Biochemist: The target is a beta-propeller fold lactonase family protein from Natrarchaeobaculum sulfurireducens: MSRPTHGAIANDGTVALVSGTGPSDVGGSLEVFDGEEVHLERQFNATTGLPAIRADGSFVAVSTRPPASTVTLFDVGANRAVAAQTVPRRTPRVLGFHGDGKYLYVGIRRNDDPYLALDTTGTVLWGSDRFRASRPLRARLESLTEQLRS

The starting minibinder has 71 residues: MKKKILKLMKKYAKKGSVVIMITRKEGKVRIYSNGKIIKFFRYSGDLRKAIKEAVKEVKKRGKKKRLVIID

Predicted complex (target, then binder):
Amino acid sequence: MSRPTHGAIANDGTVALVSGTGPSDVGGSLEVFDGEEVHLERQFNATTGLPAIRADGSFVAVSTRPPASTVTLFDVGANRAVAAQTVPRRTPRVLGFHGDGKYLYVGIRRNDDPYLALDTTGTVLWGSDRFRASRPLRARLESLTEQLRS
Amino acid sequence: MKKKILKLMKKYAKKGSVVIMITRKEGKVRIYSNGKIIKFFRYSGDLRKAIKEAVKEVKKRGKKKRLVIID
């Protein structure tokens, strides 16, 4: 990783570190590591944003700007992507995991307005006009929005 | 670009988030909690080792959101 810019640290000390753009690459990169051991490493075709890591260190989410416009959810222990949600021509932003660790929230417009939620298997629980959240999940999204604004 | 990072740092440092700020040009690590530096140290060479040392400090802070910003 040539130009790291942002990162997030789980409660167990696992670090997700992103590079926005490298000198030899047009896109960003991700490394997830614990001390000296790299558990997951990825390259992207677009600039990456601030990552999110679940408190237990087991899941990391990274967003990319246009043209990729994708949120990717990684299972760190399995070293693989479990979901990728593309929102064409938009800039998705990972807002964070819910306090119980079950959901990843993603915004598109302002940081404090969730747009969709994913569970840790990658199922989209709520989204744009093509997806609908259950009533309890919608209430949780509204509560998350309030917490992010405060 | 950097303005967004500084804005996020100020927001989270104020709300009890722990922010590790690393200035590579100076070789400095600053750890912020509640808008105050709670730890400061210098490093040379290996950025990964500097982050490892900073992680030791932030693990003491419980379940708060923990960010790394590298300038």

Where does it sit?

Structural biologist: Its fourth strand pairs with the target strand running from T5 to I9, while its second helix covers target V15, L17 and F33. Every structure and outcome here is a prediction, not a measurement.

Biochemist: Each round builds on the best design so far, the baseline. Is K to I at position 64 an upgrade?

Structural biologist: Yes, a large predicted upgrade, and the new baseline. This loop position goes from having no steady partner to grazing target L148. The binder also shifts, so its K65 replaces R66 in pairing with target I9. That new strand register may matter more than the isoleucine's own contact.

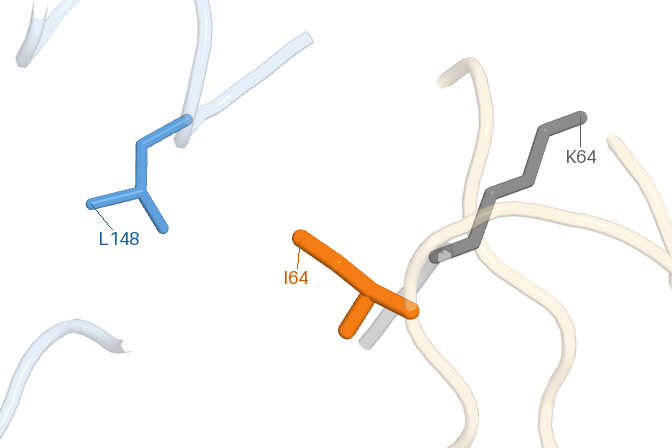
K to I at position 64 near target L148, old binder overlaid on the new pose, with the old side chain gray, the new orange and the target blue. The close-ups each come from a single predicted structure, whose polar contacts are dashed; the text counts only contacts that most of the models share.

Biochemist: Is R to Q at position 66 worth synthesizing for tighter binding?

Structural biologist: Probably not; predicted binding is unchanged, so the baseline stays. This strand residue still brushes target G7, and its lost light contacts with L50, P51 and L95 appear dispensable.

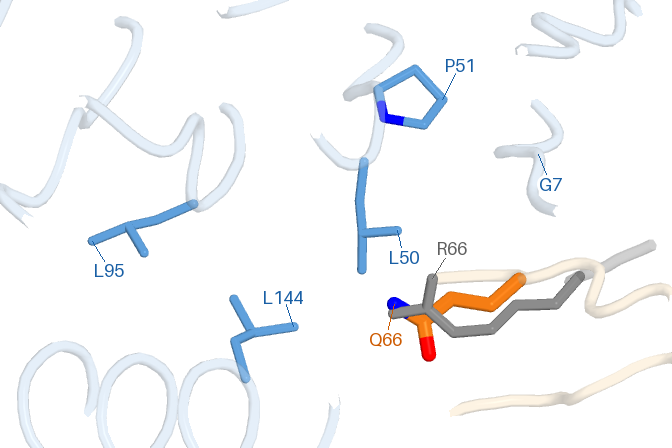
R to Q at position 66, with target G7, L50, P51 and L95.

Biochemist: What does G to L at position 16 do to binding?

Structural biologist: Nothing notable in the prediction. The loop glycine has no steady contact, whereas leucine rests against target L148, and the shifted first helix meets target L141, L144 and T145. The added contacts bring no evident benefit, and glycine stays.

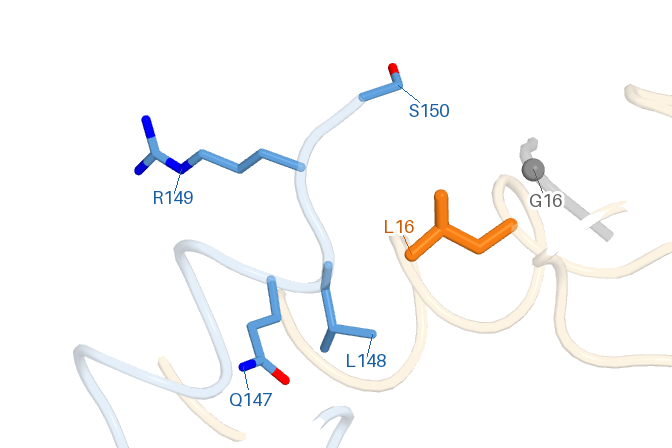
G to L at position 16, with target Q147 through S150.

Biochemist: Take Y to D at position 12, K to R at 59, K to R at 65 and L to A at 67. Is the association less stable?

Structural biologist: Yes, it is predicted to be far less stable, with no reliable pose. In the baseline, binder Y12 hydrogen-bonds to target H6, binder K59 lies against target G13, and binder K65 and L67 pair with the target strand. Losing two bulky side chains may undermine that arrangement, but no single mutation can be blamed, and none is kept.

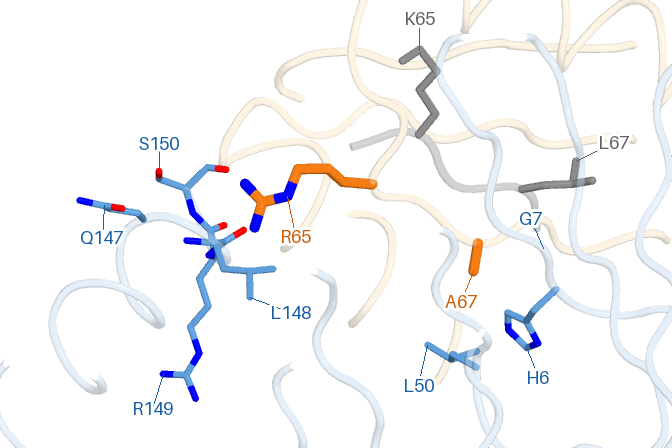
L to A at position 67 and K to R at 65, overlaid on the earlier pose, with target H6, G7 and L50.

Biochemist: Does I to V at position 69 reduce affinity?

Structural biologist: No, modelled affinity seems steady. Valine, also beta-branched and suited to strands, preserves the packing against target P4 and T5 and the backbone bond to T5. The baseline keeps isoleucine.

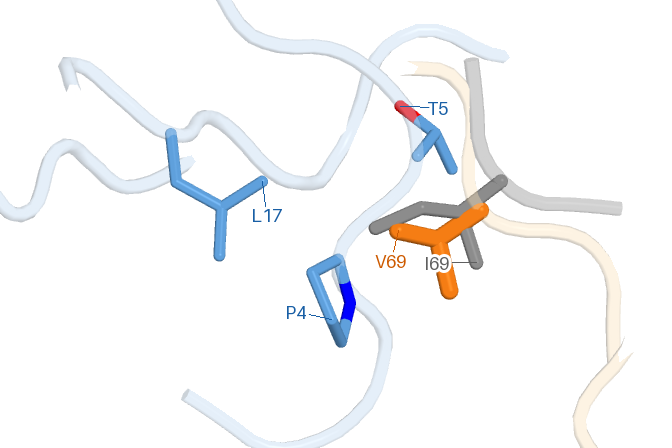
I to V at position 69, with target P4, T5 and L17.

Biochemist: Is combining T to S at position 23, S to L at 33, K to A at 65 and R to Q at 66 an upgrade?

Structural biologist: Yes, a predicted upgrade, and all four enter the baseline. Binder positions 23 and 33 lack steady target contacts before and after. Alanine keeps the backbone bond to target I9 but gives up lysine's packing there and its bond to N11. The pose shifts, and binder R24 reaches target R3 and the P4 backbone. The glutamine mutation is neutral alone, so the gain presumably needs at least one of the others.

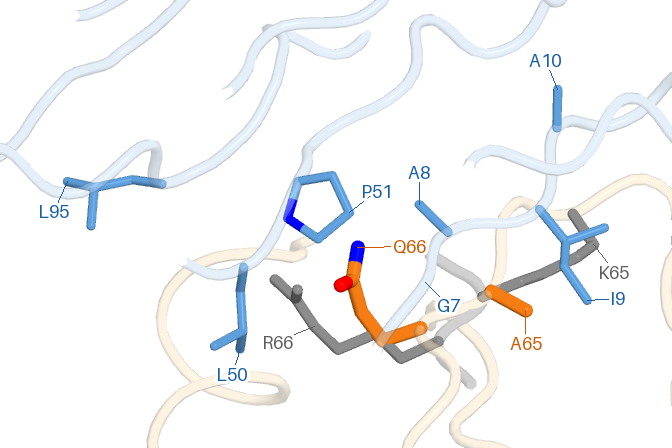
K to A at position 65 and R to Q at 66, with target G7 through A10.

Biochemist: Would K to R at position 52 be worth making for tighter binding?

Structural biologist: Probably not; computed binding looks unchanged. This helix position trades a salt bridge with target E36 for packing against G35 and E36, apparently an even exchange. Lysine stays.

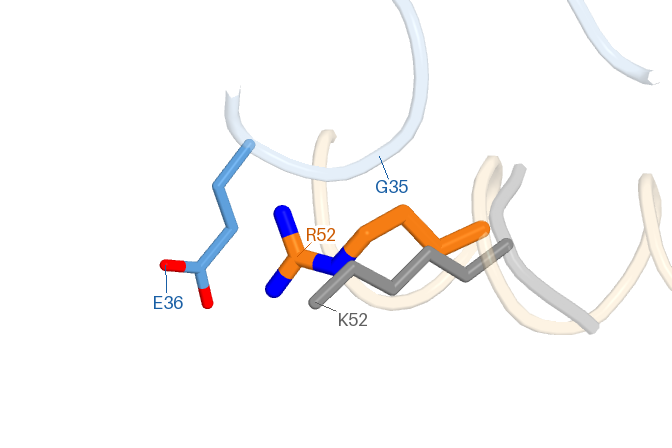
K to R at position 52, with target G35 and E36.

Biochemist: What does A to S at position 13 do?

Structural biologist: Predicted binding holds steady. The loop loses only a faint touch on target L95, and the baseline stands.

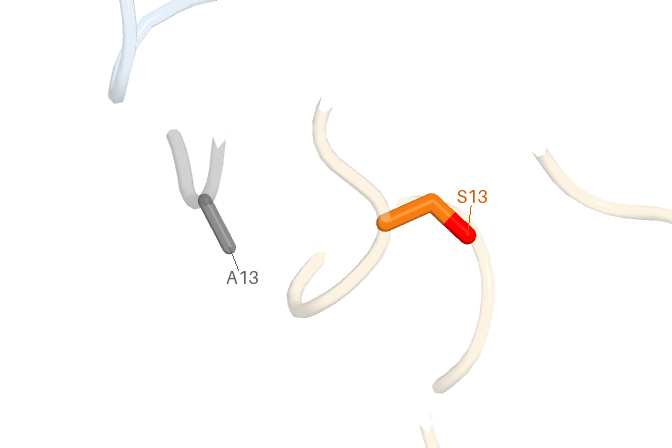
A to S at position 13, old binder overlaid on the new pose.

Biochemist: Does Y to L at position 12 destabilize the association?

Structural biologist: No, modelled stability is about the same. On the first helix, leucine settles against target L148, which tyrosine only skims. That hydrophobic contact seems to add little, so tyrosine remains.

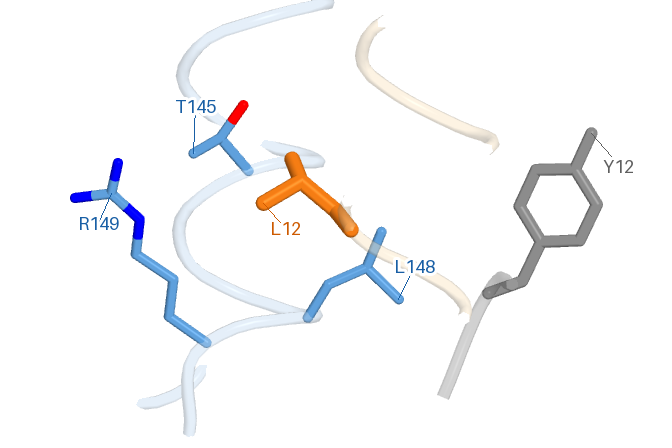
Y to L at position 12, old binder overlaid on the new pose, with target T145, L148 and R149.

Biochemist: Do A to G at position 13, L to N at 47, R to N at 48 and D to L at 71 together reduce affinity?

Structural biologist: Yes, predicted affinity falls sharply, and the set is dropped. Binder R48's salt bridge to target E31 and its packing on F33 vanish, as does binder D71's bridge to target R3. Position 47 loosens against target P4, and the pose shifts. Losing both charge pairs and some hydrophobic cover plausibly explains it, though their shares are unknown.

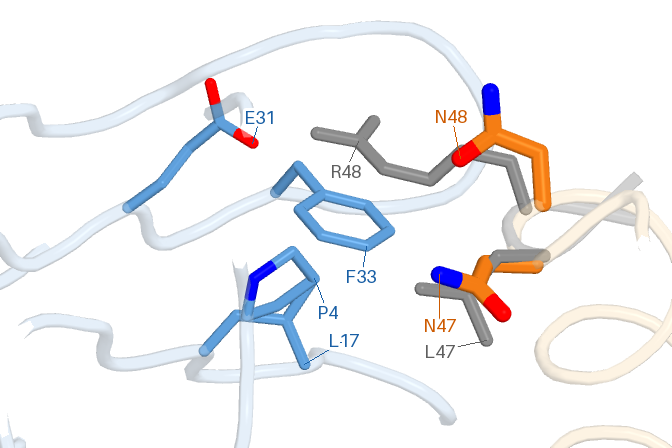
R to N at position 48 and L to N at 47, with target P4, L17, E31 and F33.

Biochemist: Is K to R at position 14 an upgrade?

Structural biologist: No, more of a predicted sidegrade, so lysine stays. This previously unengaged loop position now grazes target L95. Even a new salt bridge between binder K2 and target D129 brings no net gain.

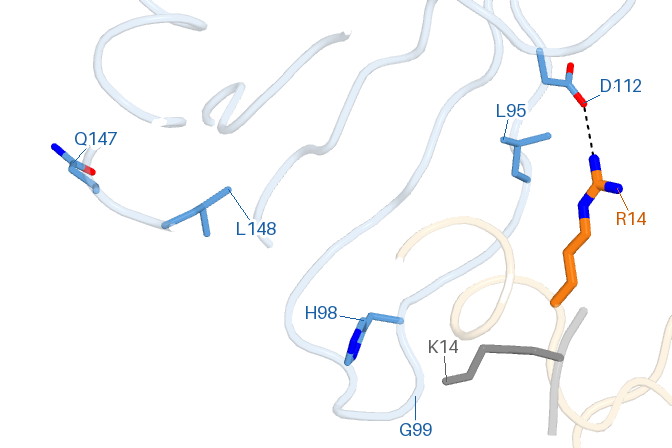
K to R at position 14, with target L95, H98 and G99.

Biochemist: For tighter binding, is it worth synthesizing K to E at position 14, K to L at 15, V to S at 68 and I to Q at 69?

Structural biologist: No, that variant is expected to bind far worse, and the baseline holds. The loop mutations add only a glancing contact with target F97. On the strand, serine loses valine's contact with target H6, and glutamine loses isoleucine's packing on target P4 and T5, along with the backbone bond. The pose moves, and binder D71 parts from target R3. The polar replacements probably loosen the strand's end, although neither is tested alone.

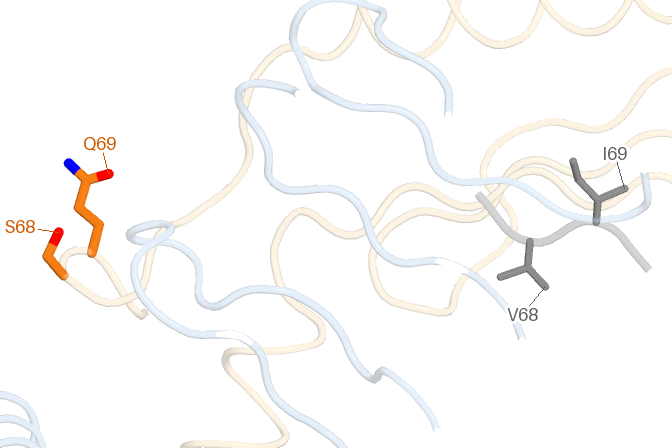
I to Q at position 69 and V to S at 68, old binder overlaid on the new pose.

Biochemist: How does K to Y at position 14 affect binding?

Structural biologist: It holds steady in the prediction. Tyrosine gains only a light touch on target L95, while binder R24 stops packing against target R3. The mutation is not kept.

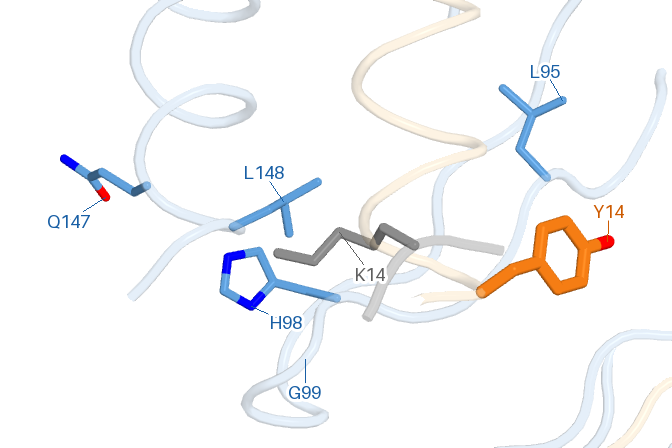
K to Y at position 14, with target L95, H98 and G99.

Biochemist: Does A to L at position 65 make the association less stable?

Structural biologist: Yes, far less stable as modelled, so alanine stays. Leucine retains the backbone bond to target I9 and adds packing there, but the pose shifts. Binder V58 loses target I9, binder K63 loses target N11, and binder R24 stops packing on target R3. Since the earlier lysine fits here, length alone seems an unlikely cause; leucine's branched bulk may displace its neighbors.

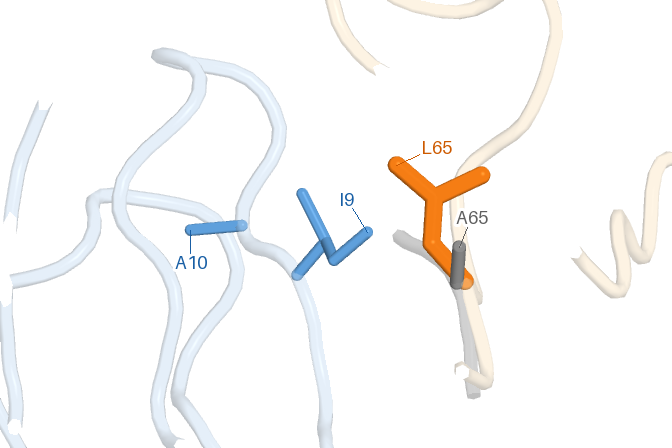
A to L at position 65, with target I9 and A10.

Biochemist: Does R to K at position 48 lower affinity?

Structural biologist: No, computed affinity seems steady. Lysine preserves both the salt bridge to target E31 and the packing on F33, suggesting that either long, positive side chain serves. Arginine remains.

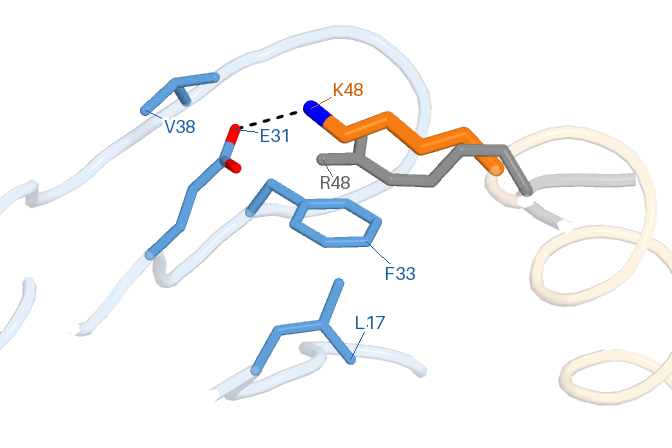
R to K at position 48, with target L17, E31 and F33.

Biochemist: Is K to Q at position 14 an upgrade?

Structural biologist: No, it is predicted to be a sidegrade and is not kept. Where lysine has no steady partner, glutamine skims target Q147, L148 and S150, apparently too lightly to matter.

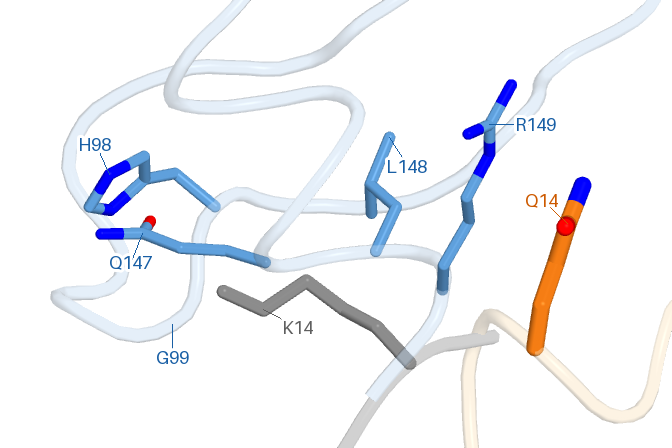
K to Q at position 14, with target Q147, L148 and R149.

Biochemist: Is Y to H at position 12 worth synthesizing for tighter binding?

Structural biologist: Probably not; expected binding is unchanged. One ring replaces another, swapping a faint contact with target L148 for one with Q147. Tyrosine stays.

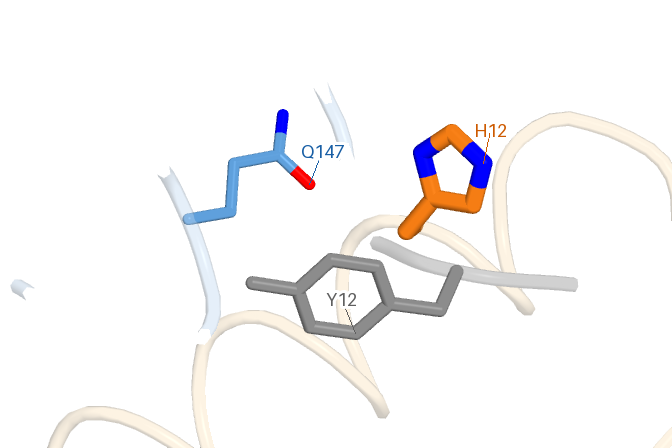
Y to H at position 12, old binder overlaid on the new pose, with target Q147.

Biochemist: Which design comes out best?

Structural biologist: The one carrying K to I at position 64, T to S at 23, S to L at 33, K to A at 65 and R to Q at 66. It has a confidently modelled interface and is predicted to bind far better than the start: MKKKILKLMKKYAKKGSVVIMISRKEGKVRIYLNGKIIKFFRYSGDLRKAIKEAVKEVKKRGKIAQLVIID

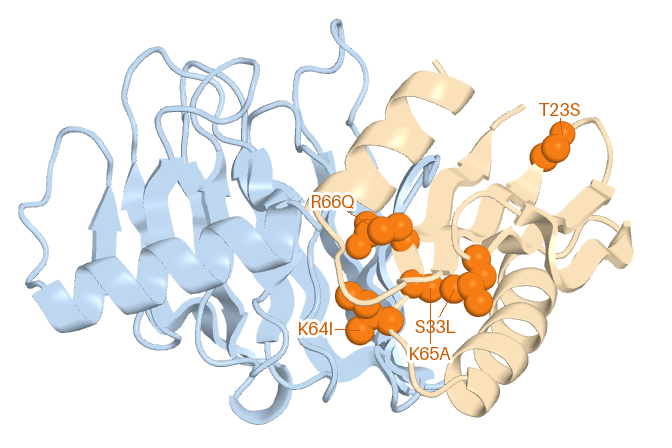
The final complex, target pale blue and binder pale orange, with side chains that differ from the start as orange spheres.

Biochemist: So what does this target want from a binder?

Structural biologist: The predictions favor a paired strand backed by a helix. Binder positions 65, 67 and 69 make backbone bonds to target I9, G7 and T5. Alanine suits 65, and beta-branched hydrophobic residues suit 68 and 69. On the helix, hydrophobic L47, I51, V55 and V58 cover target P4, I9, V15, L17 and F33. A long, positive side chain at binder position 48 meets target E31, and an acidic one at 71 meets target R3.

The predictions argue against leucine at 65 and, less certainly because the mutations come in groups, against polar residues at 68 and 69 or removing those charge pairs. Extra contacts from binder positions 12 to 16 bring no predicted gain.